Client: The target is a bacterial TipAS antibiotic-recognition domain-containing protein: MNRNIEPFDDKAYEEEAHRRWGDTPAWKESRRRTASYGPKDWEAIKKEADGIVRAMADLQATGADPTSPPAMDLADQYRRHIDRWFYPCSREIHAQLGTMYVEDPRFAATYEKYRPGLAVFVRDAIHANARRG

The starting binder is a nanobody: EVQLVESGGGVVQPGGSLRLSCAASGSIPSFRIMAWYRQAPGKQRELVALINGNGGTDSADSVKGRFTISRVNAKDTVYLQMNSLRPEDTALYYCYMMSFGPMLWLEYWGQGTLVTVSS

Predicted structure:
Amino acid sequence: MNRNIEPFDDKAYEEEAHRRWGDTPAWKESRRRTASYGPKDWEAIKKEADGIVRAMADLQATGADPTSPPAMDLADQYRRHIDRWFYPCSREIHAQLGTMYVEDPRFAATYEKYRPGLAVFVRDAIHANARRG
Amino acid sequence: EVQLVESGGGVVQPGGSLRLSCAASGSIPSFRIMAWYRQAPGKQRELVALINGNGGTDSADSVKGRFTISRVNAKDTVYLQMNSLRPEDTALYYCYMMSFGPMLWLEYWGQGTLVTVSS
Repeated sequence: MNRNIEPFDDKAYEEEAHRRWGDTPAWKESRRRTASYGPKDWEAIKKEADGIVRAMADLQATGADPTSPPAMDLADQYRRHIDRWFYPCSREIHAQLGTMYVEDPRFAATYEKYRPGLAVFVRDAIHANARRG
Repeated sequence: EVQLVESGGGVVQPGGSLRLSCAASGSIPSFRIMAWYRQAPGKQRELVALINGNGGTDSADSVKGRFTISRVNAKDTVYLQMNSLRPEDTALYYCYMMSFGPMLWLEYWGQGTLVTVSS
């Protein structure tokens, strides 16, 4: 499986992500905002994000459809979290992020730690939320 | 893969000083946040000091004025200068890196270095 493939190259992935996003207003704004963030800010940011992702996992555990209104509402909370702390995050930008959360194994792994299949659930909820708006 | 290796921990008397260092190696992301966390036995891990992706620094209120984080520009090495140490600073100190962008962040942790402040 992964052992029979070239080792994961974090540098190559970072360069691709930068090429895709690095010259965007979102990237520049995120760098500008985070320049002023201290320990209290990062504690709040991480706690808020963790709470949203845990709520997603809890909803998934009930068997809820990722396209249901509760799932889409959580996706919109996640979008507003990014919008509040990092950059103006439209539903269209958020949909692109959702796709990447599944396609980039590093980000997929962060969701899988909460619950198996969560990355796909989150992506589907994000995409559904984007289509309703 | 990113690897973080801390050093510089040890035993020191109250009022003393220590300097921790963290060497980062591997595929180091170009935009990253570096930090020191600490965890005392039975307590939650807490953020102590950070360097933002653009080089700005800050520290937790509990250590402000006593601890200073710094970075060597030519190397992926960060330091934590700890002055006026108190017994409550006794903890396992972890180096931390966050690869940050318009997506969520990726987190990397060192193994930790023990600081004991005792008379």

Where do they meet?

Consultant: On a mostly helical surface. With each chain numbered sequentially, the binder's CDR3 lies among the target's W21, W27, W42, F86 and F107, while CDR2 covers the target's A35 to P39. The structures and the changes in binding are all predictions; none is measured.

Client: The first trial is F31→A, in CDR1. What happens?

Consultant: Predicted binding is greatly reduced. The binder's F31 rests against the target's W27 and R31, and with alanine the model finds no reliable placement for the nanobody. A methyl group probably cannot replace the ring's broad surface. The starting design remains the current lead.

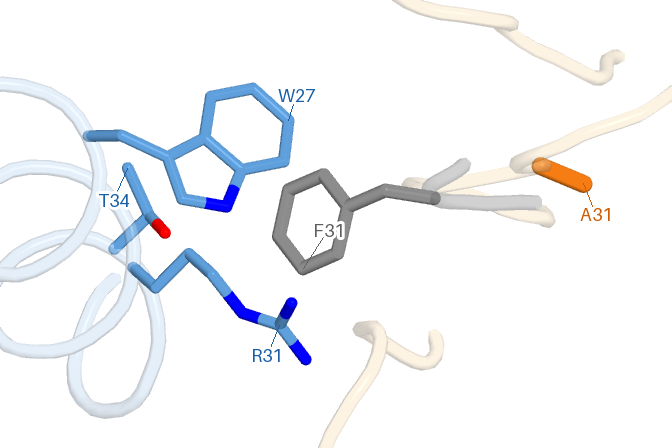
F31→A laid onto the earlier pose near target W27, R31 and T34, with the old side chain gray, the new one orange and target residues blue. Only one of the repeated predictions is pictured each time, with dashes for its possible hydrogen bonds; the text counts only contacts that most of the models share.

Client: And Y96→K, at the base of CDR3?

Consultant: Computed binding goes down sharply. Tyrosine hydrogen-bonds to the target's K46, whereas the lysine variant has no trustworthy pose. Placing one positive charge beside another may be the trouble.

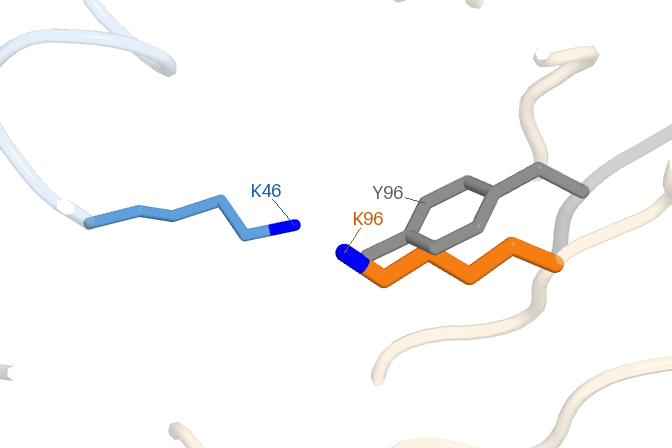
Y96→K beside the target's K46.

Client: What about G101→A, further along CDR3?

Consultant: It ranks far lower. Glycine only grazes the target's W27, and the alanine complex is too uncertain to read. The loop may need a backbone shape that glycine adopts most easily.

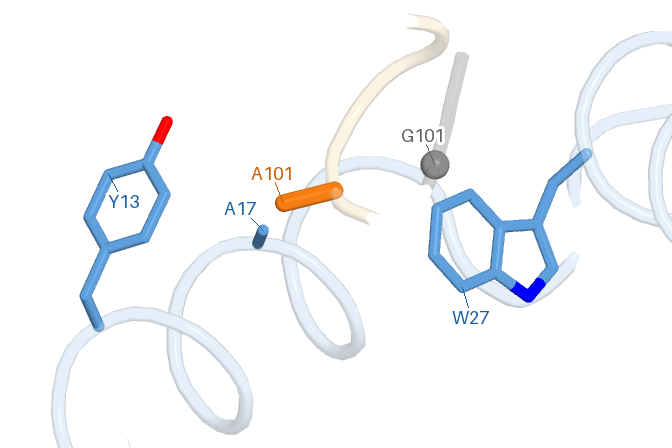
G101→A with the target's Y13, A17 and W27.

Client: How does its neighbour, F100→I, fare?

Consultant: Predicted affinity rises, and this becomes the current lead. Phenylalanine touches the target's T34, W42 and F86; isoleucine keeps only W42. Meanwhile the binder's L104 leaves the target's F107 for I82 and F86. A smaller hydrophobic side chain may let the loop settle more comfortably.

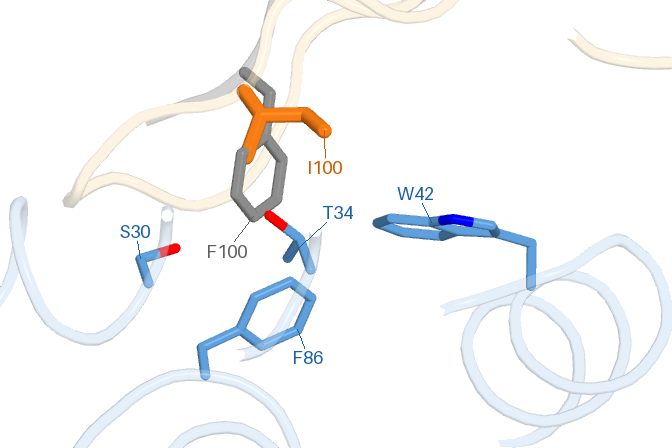
F100→I among the target's S30, T34, W42 and F86.

Client: Next, I33→M in CDR1 together with Y96→H?

Consultant: Predicted binding is essentially unchanged, so neither is kept. Methionine leans on the target's W42 as isoleucine does. Histidine gives up the hydrogen bond to the target's K46 and hardly reaches it, suggesting that this bond is dispensable.

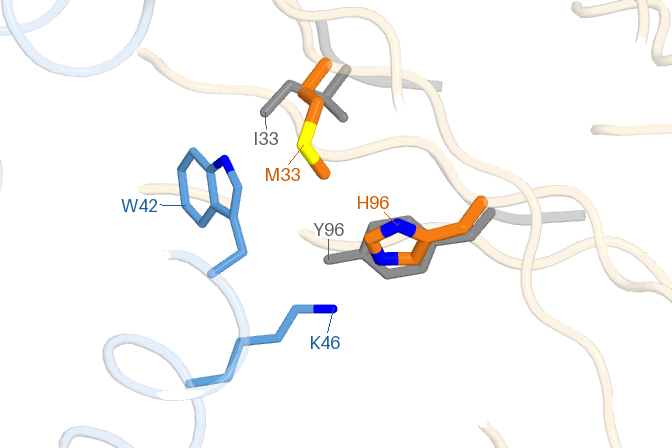
I33→M and Y96→H with the target's W42 and K46.

Client: What of F31→T with S59→H in CDR2?

Consultant: The pair is much less likely to bind, by the model, and yields no dependable structure. The binder's S59 only brushes the target's P39, while F31 covers the target's W27 and R31. Losing that ring again is the likelier cause, though the changes are not separated.

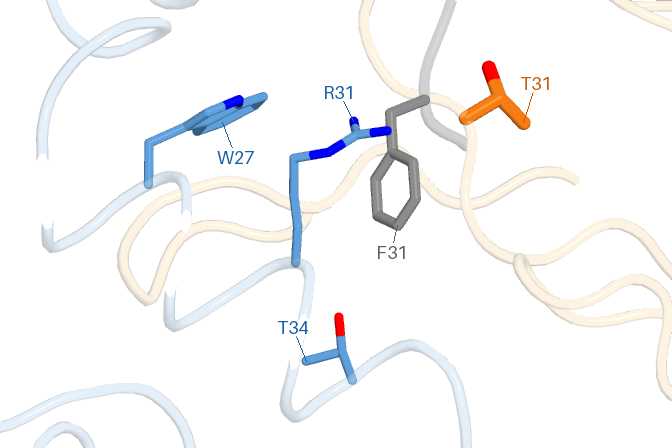
F31→T near the target's W27, R31 and T34.

Client: And L104→F, in CDR3?

Consultant: Predicted affinity falls. Leucine nestles against the target's I82 and F86, but phenylalanine lies against Y13 and F107 instead. The larger, flat ring may fit poorly where leucine sits.

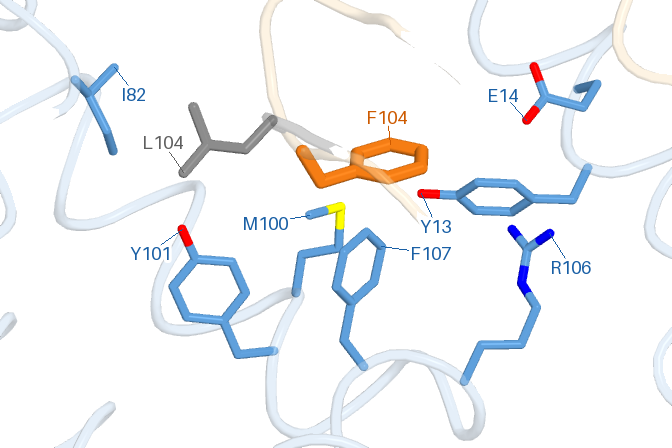
L104→F with target residues including Y13, I82 and F107.

Client: What do N52→S and D58→W do in CDR2?

Consultant: The design ranks about level, and the current lead stays. Asparagine hydrogen-bonds to the target's backbone at A35 and Y37; serine makes no lasting contact. Tryptophan meets the target's P39, as aspartate does. Elsewhere the binder's L104 gains the target's Y78, while the binder's Y37 and L50 lose contacts. This edge seems fairly tolerant.

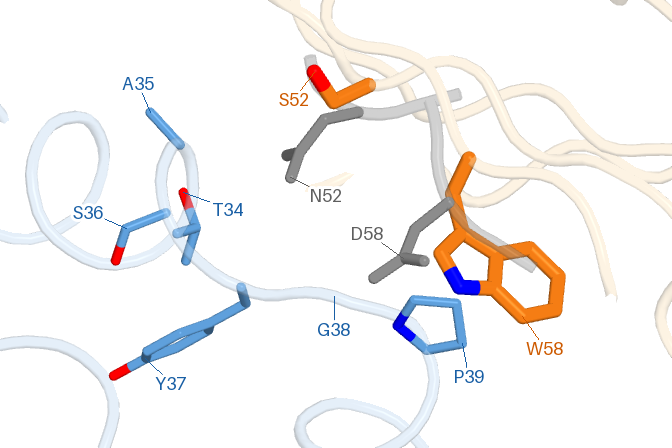
N52→S and D58→W along the target's T34 to P39.

Client: Suppose N52→Y comes with G101→Y?

Consultant: Computed binding goes down. The binder's Y52 trades hydrogen bonds for packing along the target's S36 to G38. The other new tyrosine reaches the target's Y13 and E14 and bonds to the backbone of D10. The nanobody shifts, gaining contacts around the target's F8 and D9 but losing some with W27, W42 and K46. That looks like a poor exchange, though neither change can be blamed alone.

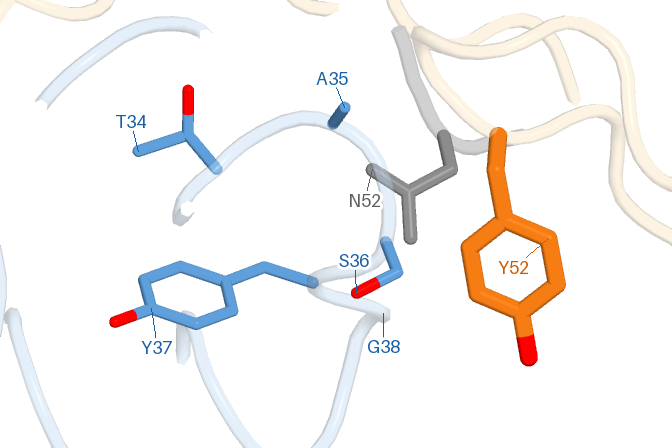
N52→Y beside the target's T34 to G38.

Client: How about M103→G and L104→P, both in CDR3?

Consultant: Predicted binding is improved, and both enter the current lead. Methionine's contacts with the target's M100 and F107 give way to a hydrogen bond from glycine's backbone to the target's Y101. Proline meets the target's Y101, F107 and Y111, in place of leucine's I82 and F86. Flexible glycine beside rigid proline may favor a useful turn, but the credit belongs to the pair.

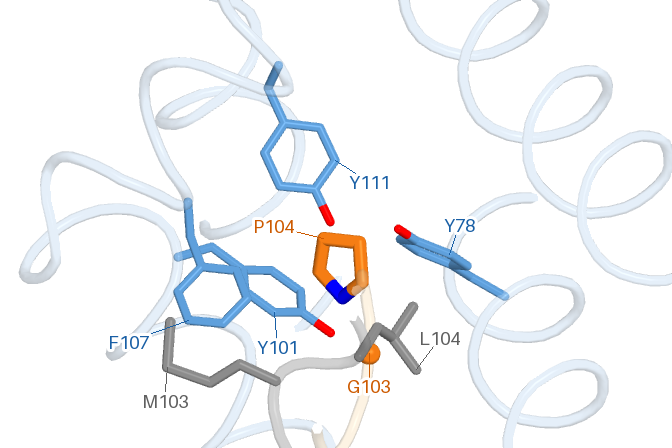
M103→G and L104→P near the target's Y78, Y101, F107 and Y111, with the old binder laid onto the new pose.

Client: Then S30→L in CDR1 with L50→E in CDR2?

Consultant: Predicted affinity holds about steady, and neither is carried forward. Serine scarcely meets the target's E14, whereas the new leucine rests on its H18. Glutamate keeps the target's P39 but loses G38, and hydrogen bonds from the binder's Y96 and G103 disappear. Gains and losses may cancel.

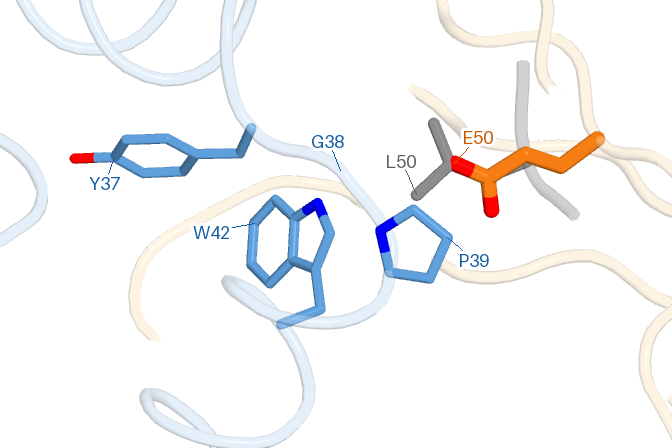
L50→E with the target's Y37, G38, P39 and W42.

Client: What follows from S59→R and Y96→W?

Consultant: A large fall in predicted affinity. Arginine, like serine, only skims the target's P39, and tryptophan loses the hydrogen bond to the target's K46. Histidine loses it too without evident cost, so the contacts do not explain this result.

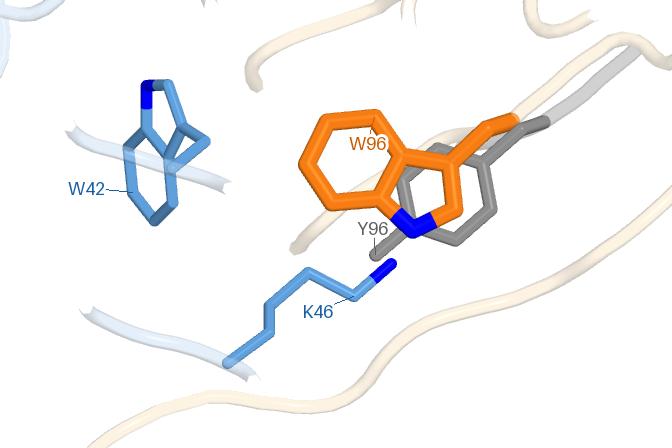
Y96→W beside the target's W42 and K46.

Client: And F31→I with G101→R?

Consultant: That variant ranks far below the current lead. Isoleucine keeps the target's W27 but loses R31. Where glycine lightly touches the target's W27 and S30, arginine forms a salt bridge with E14 and lies against F107, but also approaches the positive R106. Repulsion, lost backbone freedom or the missing ring could each outweigh the salt bridge.

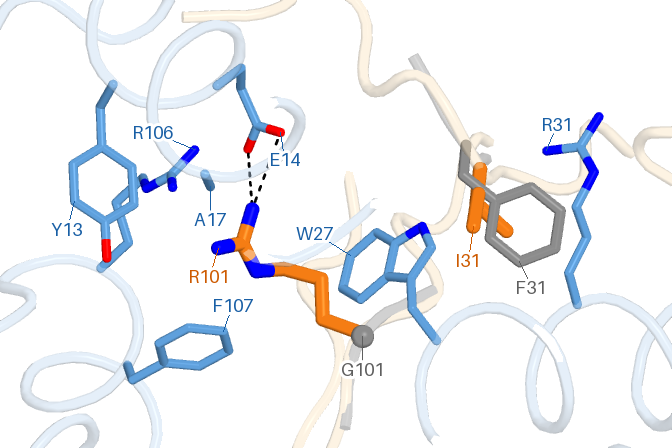
G101→R and F31→I with target residues including E14, W27, R31, R106 and F107.

Client: What about Y96→I with G103→W?

Consultant: Computed binding goes up, making this the current lead. Isoleucine gives up the hydrogen bond to the target's K46. Tryptophan retains the backbone bond to the target's Y101 and adds packing against A17, W21, W27, M100 and F107. The binder's G101 gains a backbone bond to the target's S30, and the binder's P104 moves from the target's Y101 and F107 to I82. Filling a hydrophobic hollow with a large ring plausibly drives the gain, although no trial isolates it.

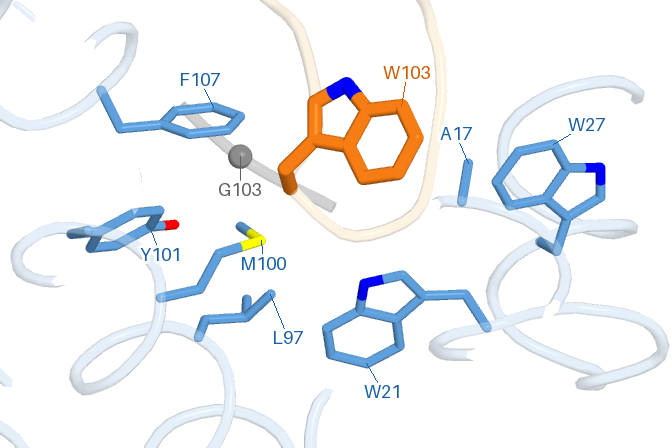
G103→W among the target's A17, W21, W27, L97, M100, Y101 and F107.

Client: How do P104→F and E107→Y fare in CDR3?

Consultant: By the model, the nanobody is far less likely to bind. In the current lead, proline sits against the target's I82 and F86, and glutamate forms a salt bridge with its K46. The variant cannot be placed with confidence. Losing the charge pair, the loop's rigidity or both could be responsible.

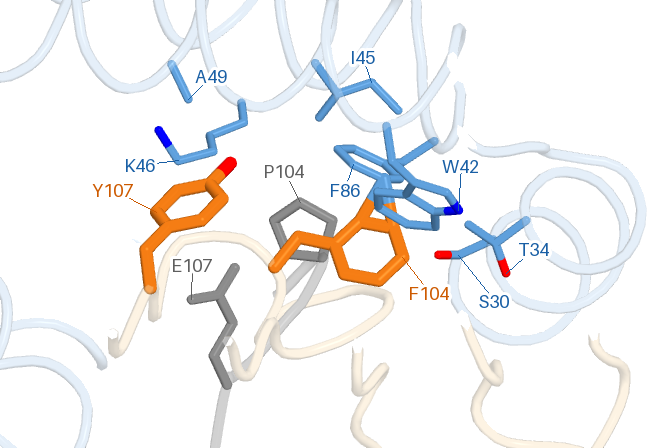
P104→F and E107→Y with target residues including W42, K46 and F86.

Client: And I100→W by itself?

Consultant: Predicted binding is strongly reduced. Isoleucine now fits against the target's S30, T34 and W42. Tryptophan instead meets W27 and hydrogen-bonds to S30, and the pose shifts. Despite new contacts elsewhere, the binder's G101 loses its backbone bond and P102 leaves the target's A26 and W27. The bulk appears to displace the loop, consistent with isoleucine outranking phenylalanine.

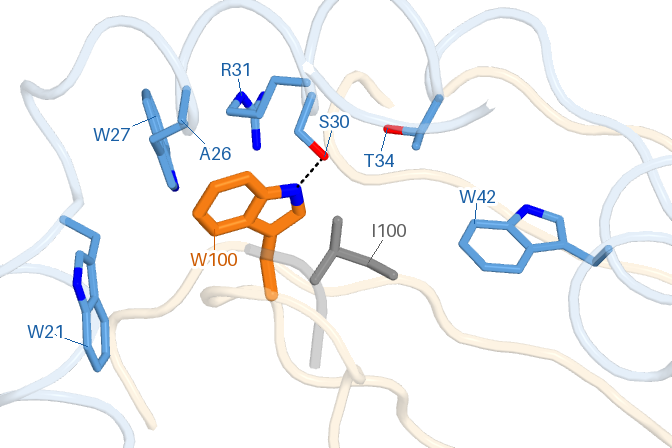
I100→W with target residues including W27, S30, T34 and W42.

Client: What does P102→S do, in the same loop?

Consultant: Computed binding drops steeply. Proline lies among the target's W21, A26, W27 and Y87, with its backbone bonded to Y87. Serine merely grazes the target's M100. The binder's P104 picks up aromatic contacts, but W103 loses the target's A17, W27 and M100. Proline probably both supplies a nonpolar surface and positions its neighbour.

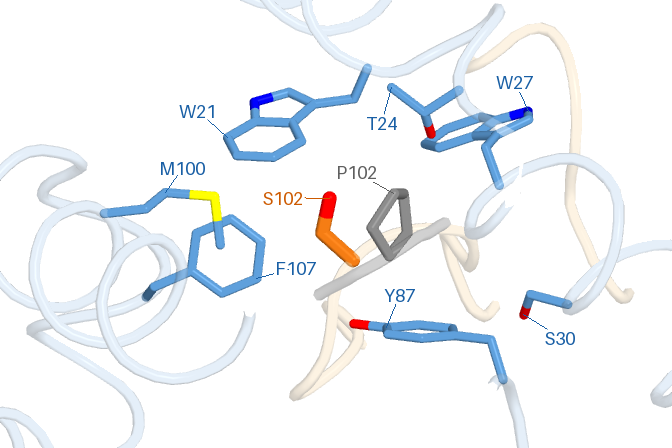
P102→S with target residues including W21, W27, Y87 and M100.

Client: Which design comes out best overall?

Consultant: The one carrying Y96→I, F100→I, M103→W (by way of glycine) and L104→P. It ranks far higher than the start, with a confidently predicted interface: EVQLVESGGGVVQPGGSLRLSCAASGSIPSFRIMAWYRQAPGKQRELVALINGNGGTDSADSVKGRFTISRVNAKDTVYLQMNSLRPEDTALYYCIMMSIGPWPWLEYWGQGTLVTVSS

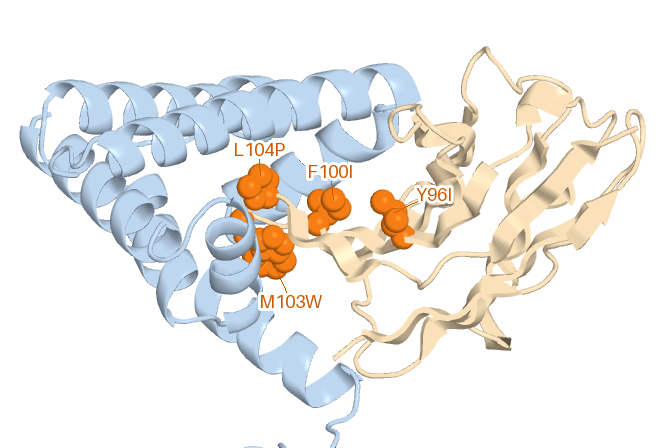
The final complex, with the target pale blue, the binder pale orange and side chains that differ from the start as orange spheres.

Client: So what does this target want from a binder?

Consultant: The predictions favor a hydrophobic CDR3 shaped to fit among the target's aromatic residues. On the binder, that means compact isoleucine at 100, glycine at 101, proline at 102, a large aromatic at 103 and proline at 104, the last two supported by paired changes. The binder's W105 and L106 extend the packing, though neither is varied.

Around that core, the predictions favor keeping the binder's F31 against the target's R31, and probably the acidic E107 opposite the target's K46. The CDR2 edge looks more forgiving, and binder position 96 needs no hydrogen bond.

They argue against lysine and perhaps tryptophan at 96, bulky rings at 100 or 104, smaller side chains at 31, and replacing G101 or P102. New contacts seem to help predicted binding only when the rest of the loop stays well seated.